# Fitting a nanobody to a thioesterase domain

The surface this binder covers consists of a β-strand, a neighbouring helix and nearby loops on the thioesterase domain of an Actinomycetes polyketide synthase. The binder is a 126-residue nanobody that approaches mainly through its CDR3 loop. Every structure and effect described here is computed, and none comes from a binding measurement.

Target sequence: MNEPPAGPDVCVCFPAAGGGGATLALLRDIAARRGMTVLALSNAESVADFDSGRWKDRAVQEVRRAVADTSGRRVVLAGHSMGGLSAICLHAALGTRMSVPTGVLVINTPCPDSSGRIPTMSQLPDREIAQVLAHDGFPPELLDDEDMLAEIAHGLRRDAVVADRLAEVIGSADHLDRLHVLSGRDDRFIPPERCAAWRHRVSEEFHLTITPGRHALDATHTAAVERALDGLLAATPYREAAA

Starting binder: QVQLQESGGGLVQAGGSLRLSCAASGNISRIKVMGWYRQAPGKERELVASISSRGITNYADSVKGRFTISRDNAKNTVYLQMNSLKPEDTAVYYCAAADYWLSGDAIEYPGAWRYWGQGTQVTVSS

Structure prediction before any mutation:
Amino acid sequence: MNEPPAGPDVCVCFPAAGGGGATLALLRDIAARRGMTVLALSNAESVADFDSGRWKDRAVQEVRRAVADTSGRRVVLAGHSMGGLSAICLHAALGTRMSVPTGVLVINTPCPDSSGRIPTMSQLPDREIAQVLAHDGFPPELLDDEDMLAEIAHGLRRDAVVADRLAEVIGSADHLDRLHVLSGRDDRFIPPERCAAWRHRVSEEFHLTITPGRHALDATHTAAVERALDGLLAATPYREAAA
Amino acid sequence: QVQLQESGGGLVQAGGSLRLSCAASGNISRIKVMGWYRQAPGKERELVASISSRGITNYADSVKGRFTISRDNAKNTVYLQMNSLKPEDTAVYYCAAADYWLSGDAIEYPGAWRYWGQGTQVTVSS
């Protein structure tokens, strides 16, 4: 009666702007080794996709399908950079639409300031975007090709406009009950102080880890991500049985 | 809300010892980590030592083997025993606390901590 039904917990993963195959691969592998069902979901495609509620409806339905109406499961949401903002927004939607216990892990995700703003690429010229990418180890041959850089930068700006909107919404929302934050010490785009600011938006359980690493999430972050996910699972209890 | 009150600072000759105390009051049951920082004139605050609610300690390299952090849960007080003091240990010492977990390098960032004491002066004369 007090044990949850059989079935794995669910990990929902959201990528950074422009991409996230390698980022999602790391998160997927770590979660799969823990026996979790892994959902790799997309960020909203546009501000209209987000503001209309269509992205939220799709994401909630994917979670419903993965939980398969089994009580006692947990859902953890993990996101890299802008994907962390998506995870927070989905967490809020799950709180109003489902009774599933949820926890959130954000990795190199900026906390909105008092005006609801974050550091953003949405208005950066191609050259400045290239500088950010080069610092993160992006292949220089792709950055040196002007047409390729323009294509990469266009995609990143499109995603950054969505991230700016998510930050604005989160900046005006209620506090989270729990949040685990992982910040790369050497992240020049989203400095650790900006990630530490999440402590002001969490009411019950907050955890901040700062570890060596840049903005791009790679194999050097594996141990820190594993510990953060394990800590989040330990802090996300199964729903109590009725007395 | 947590209040931190330091005591035990003062003037001591090089080679001497001091014991700093930090008494915590208020909503202290949720405190996950406490620590000592110091700030010498013209310098940034730096971590000296930390202790978690589970007893895990960390020390700055410059004080390892000389300083010991400890916690008395019955008195809700954290201590910094400072032995073999050197003139370069001269600083204002601040107690800090957080009611959330700080892991990895996070303990070294002053902006990551929520609660701070007023500071107590330690002066080590040669």

Residues are numbered sequentially along each chain, without an antibody numbering scheme. All replacements are in the binder, and all lie in CDR3 except those at position 30, in CDR1. Each design is built from and compared with the parent sequence, meaning the strongest predicted binder up to that point.

## 1. W101G and A106W

Problem: Binder W101 forms backbone hydrogen bonds with target F206 and L208 and rests against H207. Binder A106 sits against target L208 and I210. Assume W101G and A106W are introduced. Is binding predicted to drop?

Solution: Yes, it is predicted to drop sharply, and the parent sequence stays. No reliable bound arrangement emerges. Glycine may loosen the strand pairing, or tryptophan may overfill alanine's space; this design cannot separate the two.

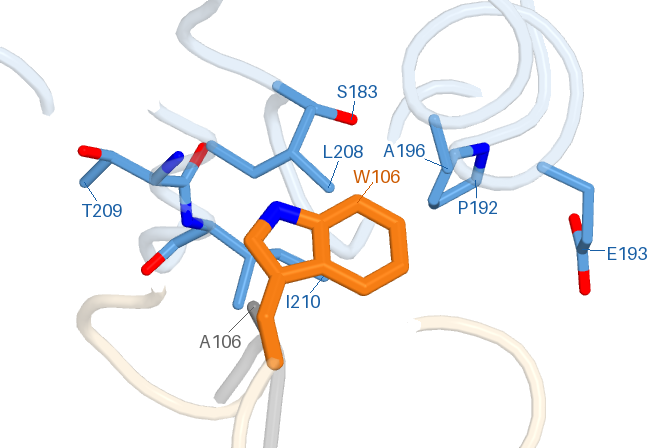
A106W near target P192, L208 and I210, with the old side chain gray, the new one orange and target residues blue. Throughout, dashed lines are the polar contacts of just the one model drawn; the text goes by what most predictions agree on, which may be fewer bonds.

## 2. R114Y

Problem: Binder R114 hydrogen-bonds to the backbone of R199 in the target helix. After R114Y, how well is the binder expected to bind?

Solution: Probably less well than before, by prediction, so R114 stays. Tyrosine lies against target R199 and H200 but makes no hydrogen bond, and the added contact apparently fails to repay that loss.

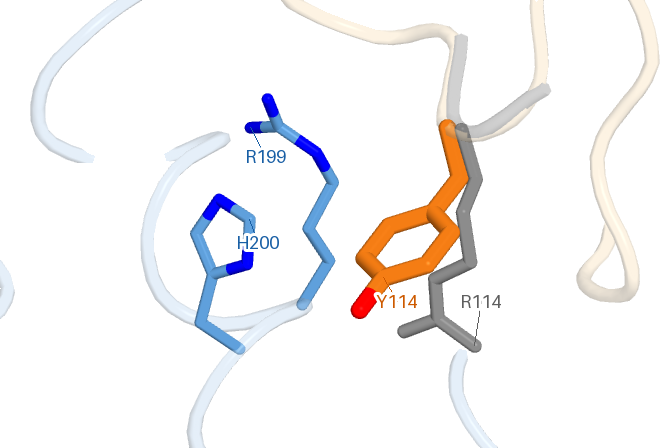
R114Y beside target R199 and H200.

## 3. S103H

Problem: Binder S103 pairs through its backbone with target L208 and I210 and touches T209. Does S103H reduce predicted binding?

Solution: No, it increases predicted binding, and this design becomes the parent sequence. Histidine preserves the pairing and the T209 contact, while adding a hydrogen bond to target H207 and contact with L208. Its polar ring plausibly reaches parts of the strand that serine is too short to cover.

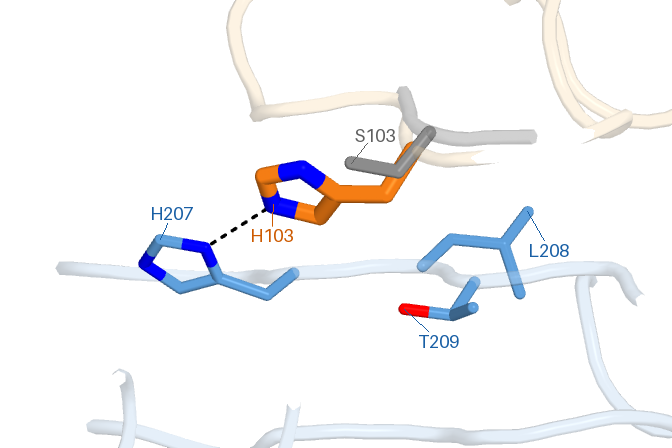
S103H beside target H207, L208 and T209.

## 4. H103E

Problem: Binder H103 now hydrogen-bonds to target H207 and leans on L208 and T209. Suppose you are deciding whether to order the H103E variant. Is it predicted to bind better or worse than the parent sequence?

Solution: Neither; the prediction is about the same, and H103 is kept. Glutamate retains the backbone pairing and T209 contact but loses the H207 bond. That bond therefore seems dispensable, and may not fully explain histidine's advantage over serine.

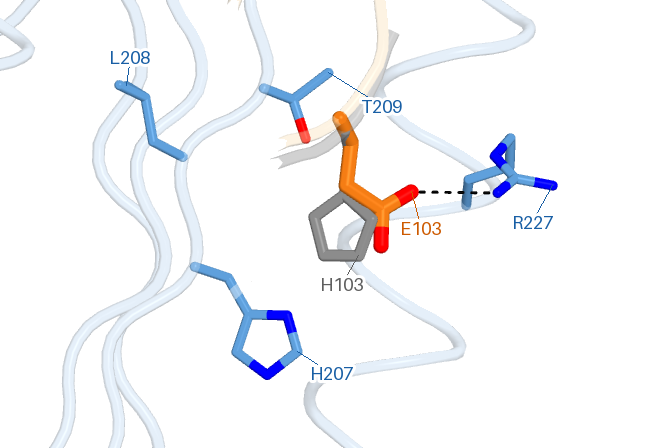
H103E with target H207, L208, T209 and R227.

## 5. G104P and R114S

Problem: Binder G104 only grazes target I210. Binder R114 bonds to the backbone of target R199, although their positive charges lie close together. With G104P and R114S, is the binder predicted to bind more tightly than the parent sequence?

Solution: No, predicted binding is much weaker, and both replacements are dropped. The binder has no dependable placement. Proline may distort the backbone between two strand-pairing residues, while serine may be too short to keep arginine's hydrogen bond.

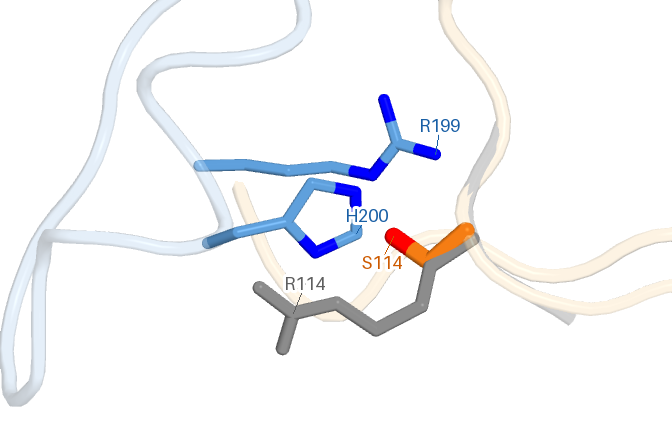
R114S near target R199 and H200.

## 6. G111F and A112L

Problem: The backbone of binder G111 hydrogen-bonds to target R199, and binder A112 just brushes target A196, R199 and L208. Could G111F and A112L give a tighter predicted hold?

Solution: Yes, the modelled hold is tighter, and both enter the parent sequence. F111 covers target E193, A196 and R199, while L112 settles against R199 and L208. The larger nonpolar side chains probably fill space along the helix and between helix and strand, though their shares are unknown.

The gain comes despite losses. The hydrogen bond at 111 disappears, binder R30 loses its bond to the target E204 backbone, and binder Y109 leaves target P192 and E193.

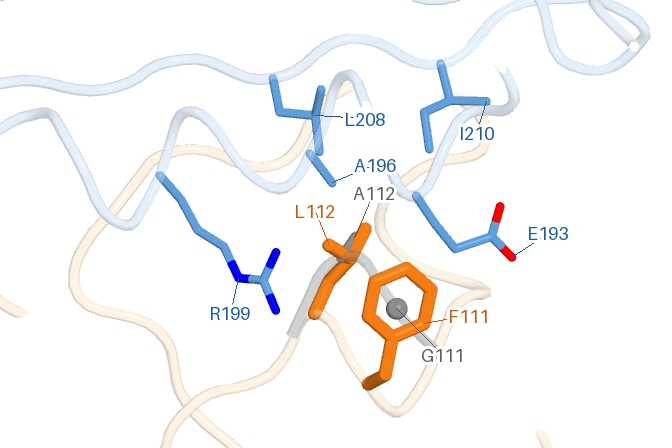
G111F and A112L with target E193, A196, R199, L208 and I210.

## 7. L112F

Problem: Binder L112 bridges target R199 and L208. Assume L112F is introduced. Is binding predicted to drop?

Solution: Yes, a drop is predicted, so leucine remains. F112 touches target P192, E193, A196, L208 and I210, and binder H103 gains contact with target H207. However, F112 misses R199, and binder F111 loses A196 and R199. The larger ring seems to displace its neighbour from the helix.

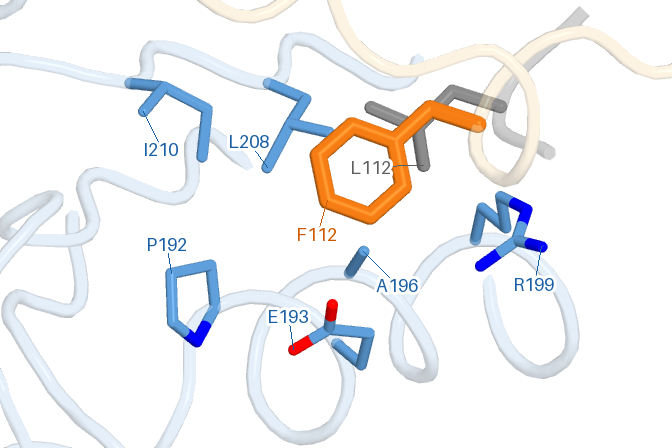
L112F among target P192, E193, A196, R199, L208 and I210.

## 8. H103M

Problem: Binder H103 offers a polar ring to target H207, L208 and T209. After H103M, how well is the binder expected to bind?

Solution: Probably less well, according to the prediction, and H103 stays. Methionine keeps the backbone pairing and T209 contact but loses the H207 bond. Glutamate has the same contacts without the penalty, so contacts alone do not explain this. The site may prefer a polar group.

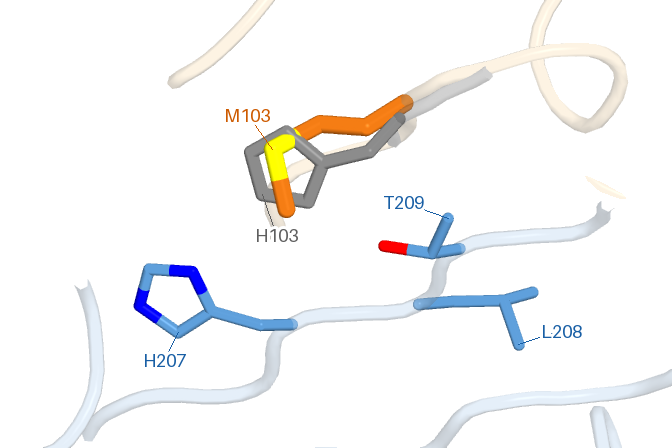
H103M beside target H207, L208 and T209.

## 9. D105F and Y109V

Problem: Binder D105 forms a salt bridge with target R185, and both touches and pairs its backbone with I210. Binder Y109 also contacts I210. Do D105F and Y109V reduce predicted binding?

Solution: Yes, they reduce it greatly in the model, and neither is kept. F105 preserves the backbone bond and lies against target R185, I210, T211 and P212, but cannot form the salt bridge. V109 has no lasting target contact, and binder F111 loses E193, A196 and R199. Losing this cover of the helix may contribute to the fall.

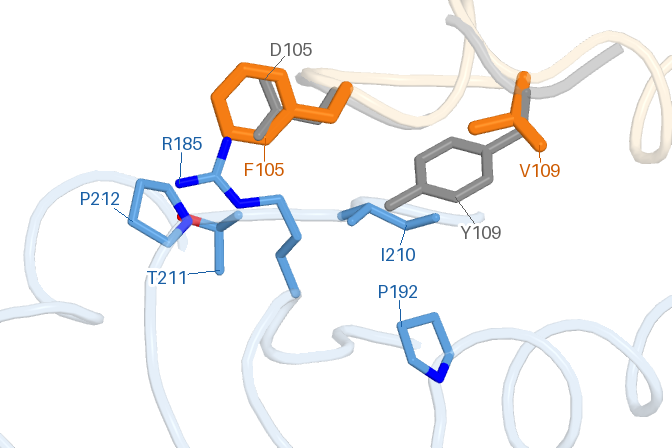
D105F and Y109V with target R185, P192, I210, T211 and P212.

## 10. H103D and L112G

Problem: Binder H103 pairs with the target strand and bonds to H207, while binder L112 contacts target R199 and L208. If you are considering ordering H103D with L112G, should you expect better or worse binding?

Solution: Much worse, the prediction says, so the parent sequence stands. The binder adopts a different pose, with D103 making no consistent contact and G112 only skimming target F138. Weakening the strand and helix contacts together may be what lets it move.

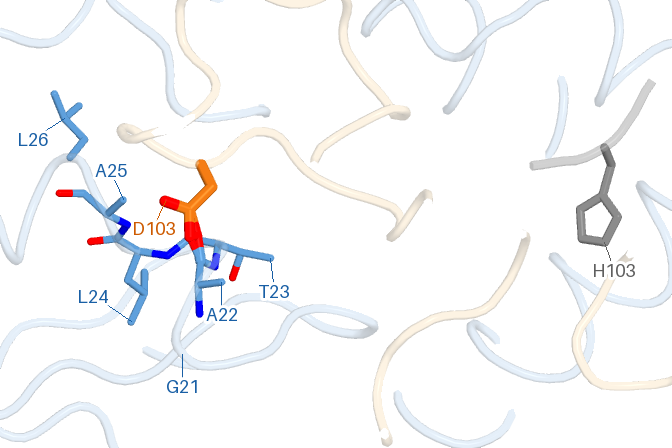
H103D in superimposed binders, with target G21 through L26 drawn.

## 11. Y100G and Y109D

Problem: Binder Y100 hydrogen-bonds to target R199 and lies against R199 and F206. Binder Y109 touches target I210. Is the Y100G and Y109D variant predicted to bind more tightly than the parent sequence?

Solution: No, computed binding is far weaker, and both tyrosines stay. The model finds no trustworthy complex. Glycine removes a ring spanning helix and strand, and aspartate puts a charge near nonpolar I210; either could be responsible.

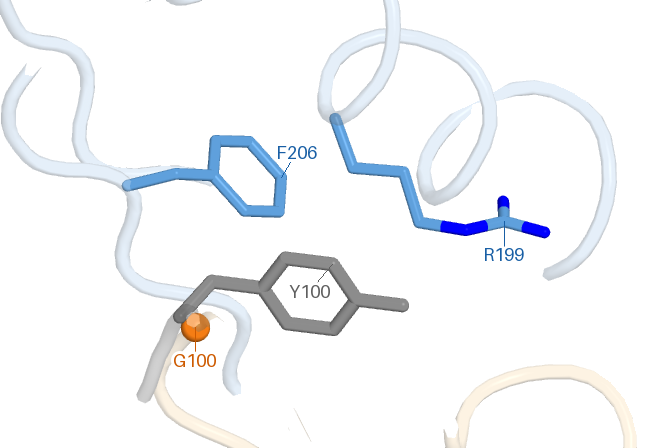
Y100G overlaid on the parent sequence's pose, beside target R199 and F206.

## 12. R30V and D105L

Problem: In the parent sequence, binder R30 bonds to the backbone of target S203 and forms a salt bridge with E204. Binder D105 forms one with target R185. Could R30V and D105L tighten the predicted hold?

Solution: No, the predicted hold stays similar, and the parent sequence is retained. V30 falls out of steady contact. L105 keeps the backbone bond to target I210 and touches R185, I210, T211 and P212. Neither salt bridge appears essential, although leucine's new contacts may mask their loss. This also suggests that the missing R185 bridge does not alone explain design 9.

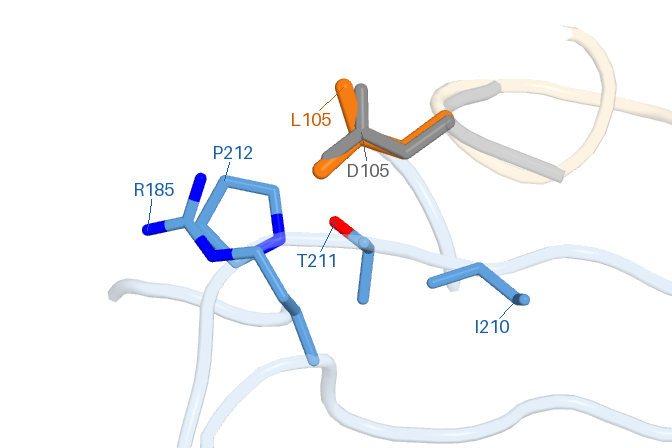
D105L beside target R185, I210, T211 and P212.

## 13. W101L and L112I

Problem: Binder W101 pairs with target F206 and L208 and covers H207. Binder L112 touches target R199 and L208. Assume W101L and L112I are introduced. Is binding predicted to drop?

Solution: Yes, a large drop is predicted, and neither is carried forward. L101 keeps tryptophan's partners, but I112 touches only L208, and binder F111 loses target A196 and R199. Isoleucine branches closer to the backbone than leucine and may upset the fit on the helix. The smaller side chain at 101 could also matter.

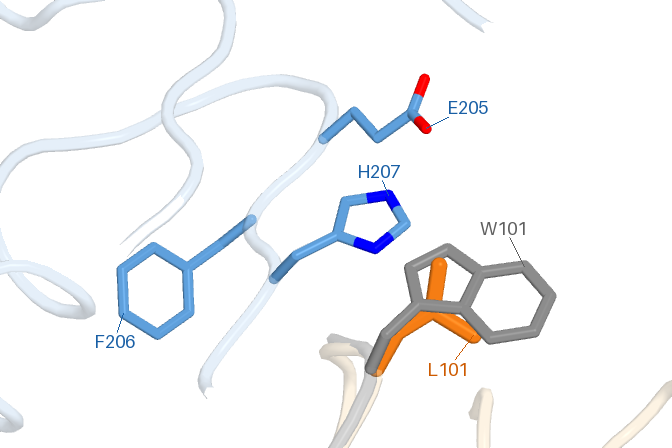
W101L beside target E205, F206 and H207.

## 14. H103K and A106Y

Problem: Binder H103 bonds to target H207 and pairs with the strand, while binder A106 nestles against target L208 and I210. After H103K and A106Y, how well is the binder expected to bind?

Solution: Probably far less well, as modelled, so both are discarded. The binder shifts to another surface. There K103 forms a salt bridge with target D145, and Y106 hydrogen-bonds to D145 and the E141 backbone while touching L142, D145 and M148. As in design 1, a large ring at 106 may not fit the original site, though lysine could share the blame.

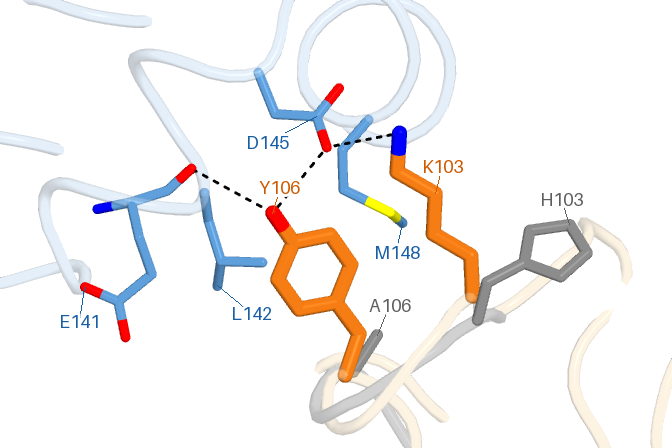
A106Y and H103K in superimposed binders, with target E141, L142, D145 and M148.

## 15. R30F and G104D

Problem: Binder R30 engages target S203 and E204, and binder G104 lightly touches target I210. Do R30F and G104D reduce predicted binding?

Solution: No, predicted binding holds level, and the parent sequence is unchanged. F30 makes no persistent contact, while D104 touches target T209 and forms a salt bridge with R227. The new bridge may offset the lost one, or both may count for little.

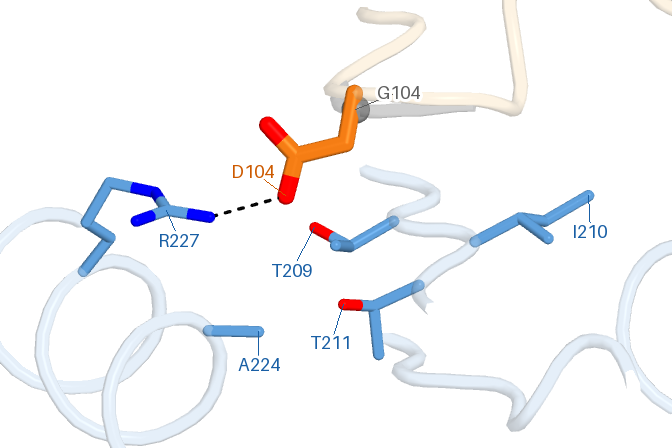
G104D with target T209, I210, T211, A224 and R227.

## 16. Y109M and F111R

Problem: Binder Y109 touches target I210, and binder F111 covers target E193, A196 and R199. Suppose you might order Y109M with F111R. Is it predicted to bind better or worse?

Solution: Neither; predicted binding is about the same, and the parent sequence stays. M109 maintains the I210 contact. R111 trades the ring's contacts for a salt bridge with target E193, and binder L112 loses R199. Charge pairing seems able to compensate for reduced cover of the helix.

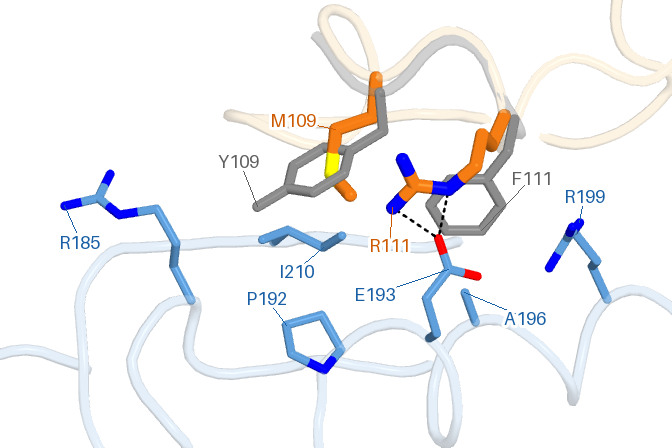
F111R and Y109M with target P192, E193, A196, R199 and I210.

## 17. H103Y and I107V

Problem: Binder H103 hydrogen-bonds to target H207 and touches L208 and T209, whereas binder I107 has no regular target contact. Is the H103Y and I107V variant predicted to bind more tightly than the parent sequence?

Solution: Yes, it is predicted to bind more tightly, and both replacements are kept. Y103 preserves the backbone pairing and H207 hydrogen bond, and lies against H207 and T209. Binder D105 also gains closer contact with target R185. V107 remains out of contact, so tyrosine's broader ring is a plausible cause, but an indirect effect of valine cannot be excluded.

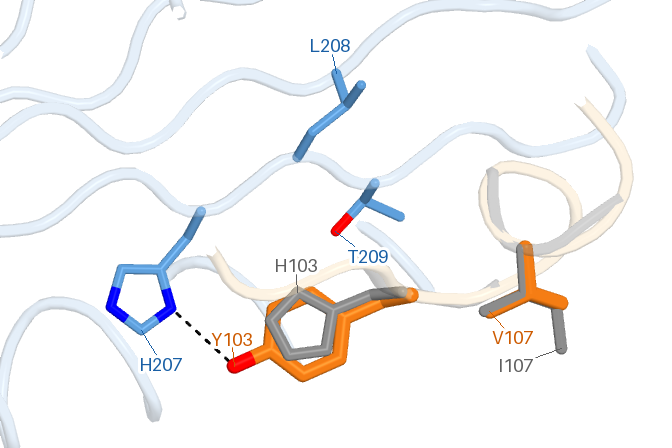
H103Y and I107V with target H207, L208 and T209.

## What this target wants

Design 17 is the best overall, carrying S103Y, I107V, G111F and A112L relative to the start. Its interface is modelled with confidence, and its predicted binding is far better than that of the starting binder.

Final binder: QVQLQESGGGLVQAGGSLRLSCAASGNISRIKVMGWYRQAPGKERELVASISSRGITNYADSVKGRFTISRDNAKNTVYLQMNSLKPEDTAVYYCAAADYWLYGDAVEYPFLWRYWGQGTQVTVSS

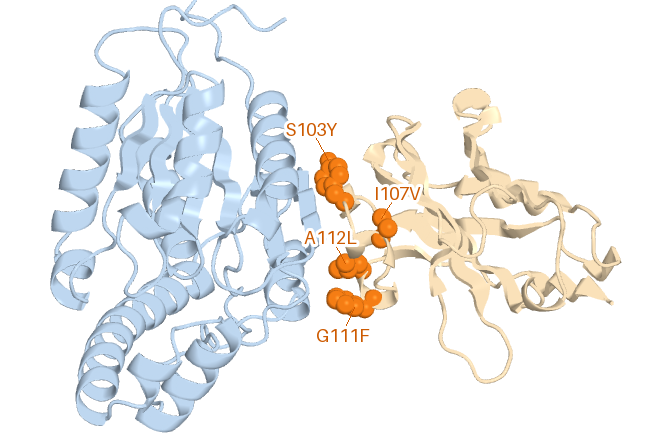
The whole final complex, with the target pale blue, the binder pale orange and side chains that differ from the start as orange spheres.

The predictions favor a CDR3 that pairs with the target strand, using the backbones of binder 101, 103 and 105 against target F206, L208 and I210. They favor keeping Y100 against target R199 and F206, W101 over H207, and L102 and a small A106 against L208. At 103, a ring that can hydrogen-bond does well, with tyrosine in the best design, although glutamate matches histidine.

On the helix, the predictions favor F111 with L112, whose shape seems to let both reach target R199. Arginine at 111 is tolerated alongside methionine at 109, which still reaches target I210. R114 is worth keeping, while the salt bridges of binder R30 and D105 appear replaceable.

The predictions argue against M103, F112 and Y114, each tested alone. From paired replacements, they also suggest avoiding glycine at 100, 101 or 112, proline at 104, large rings at 106, short side chains at 109, and changes that pull F111 off the helix with nothing in return.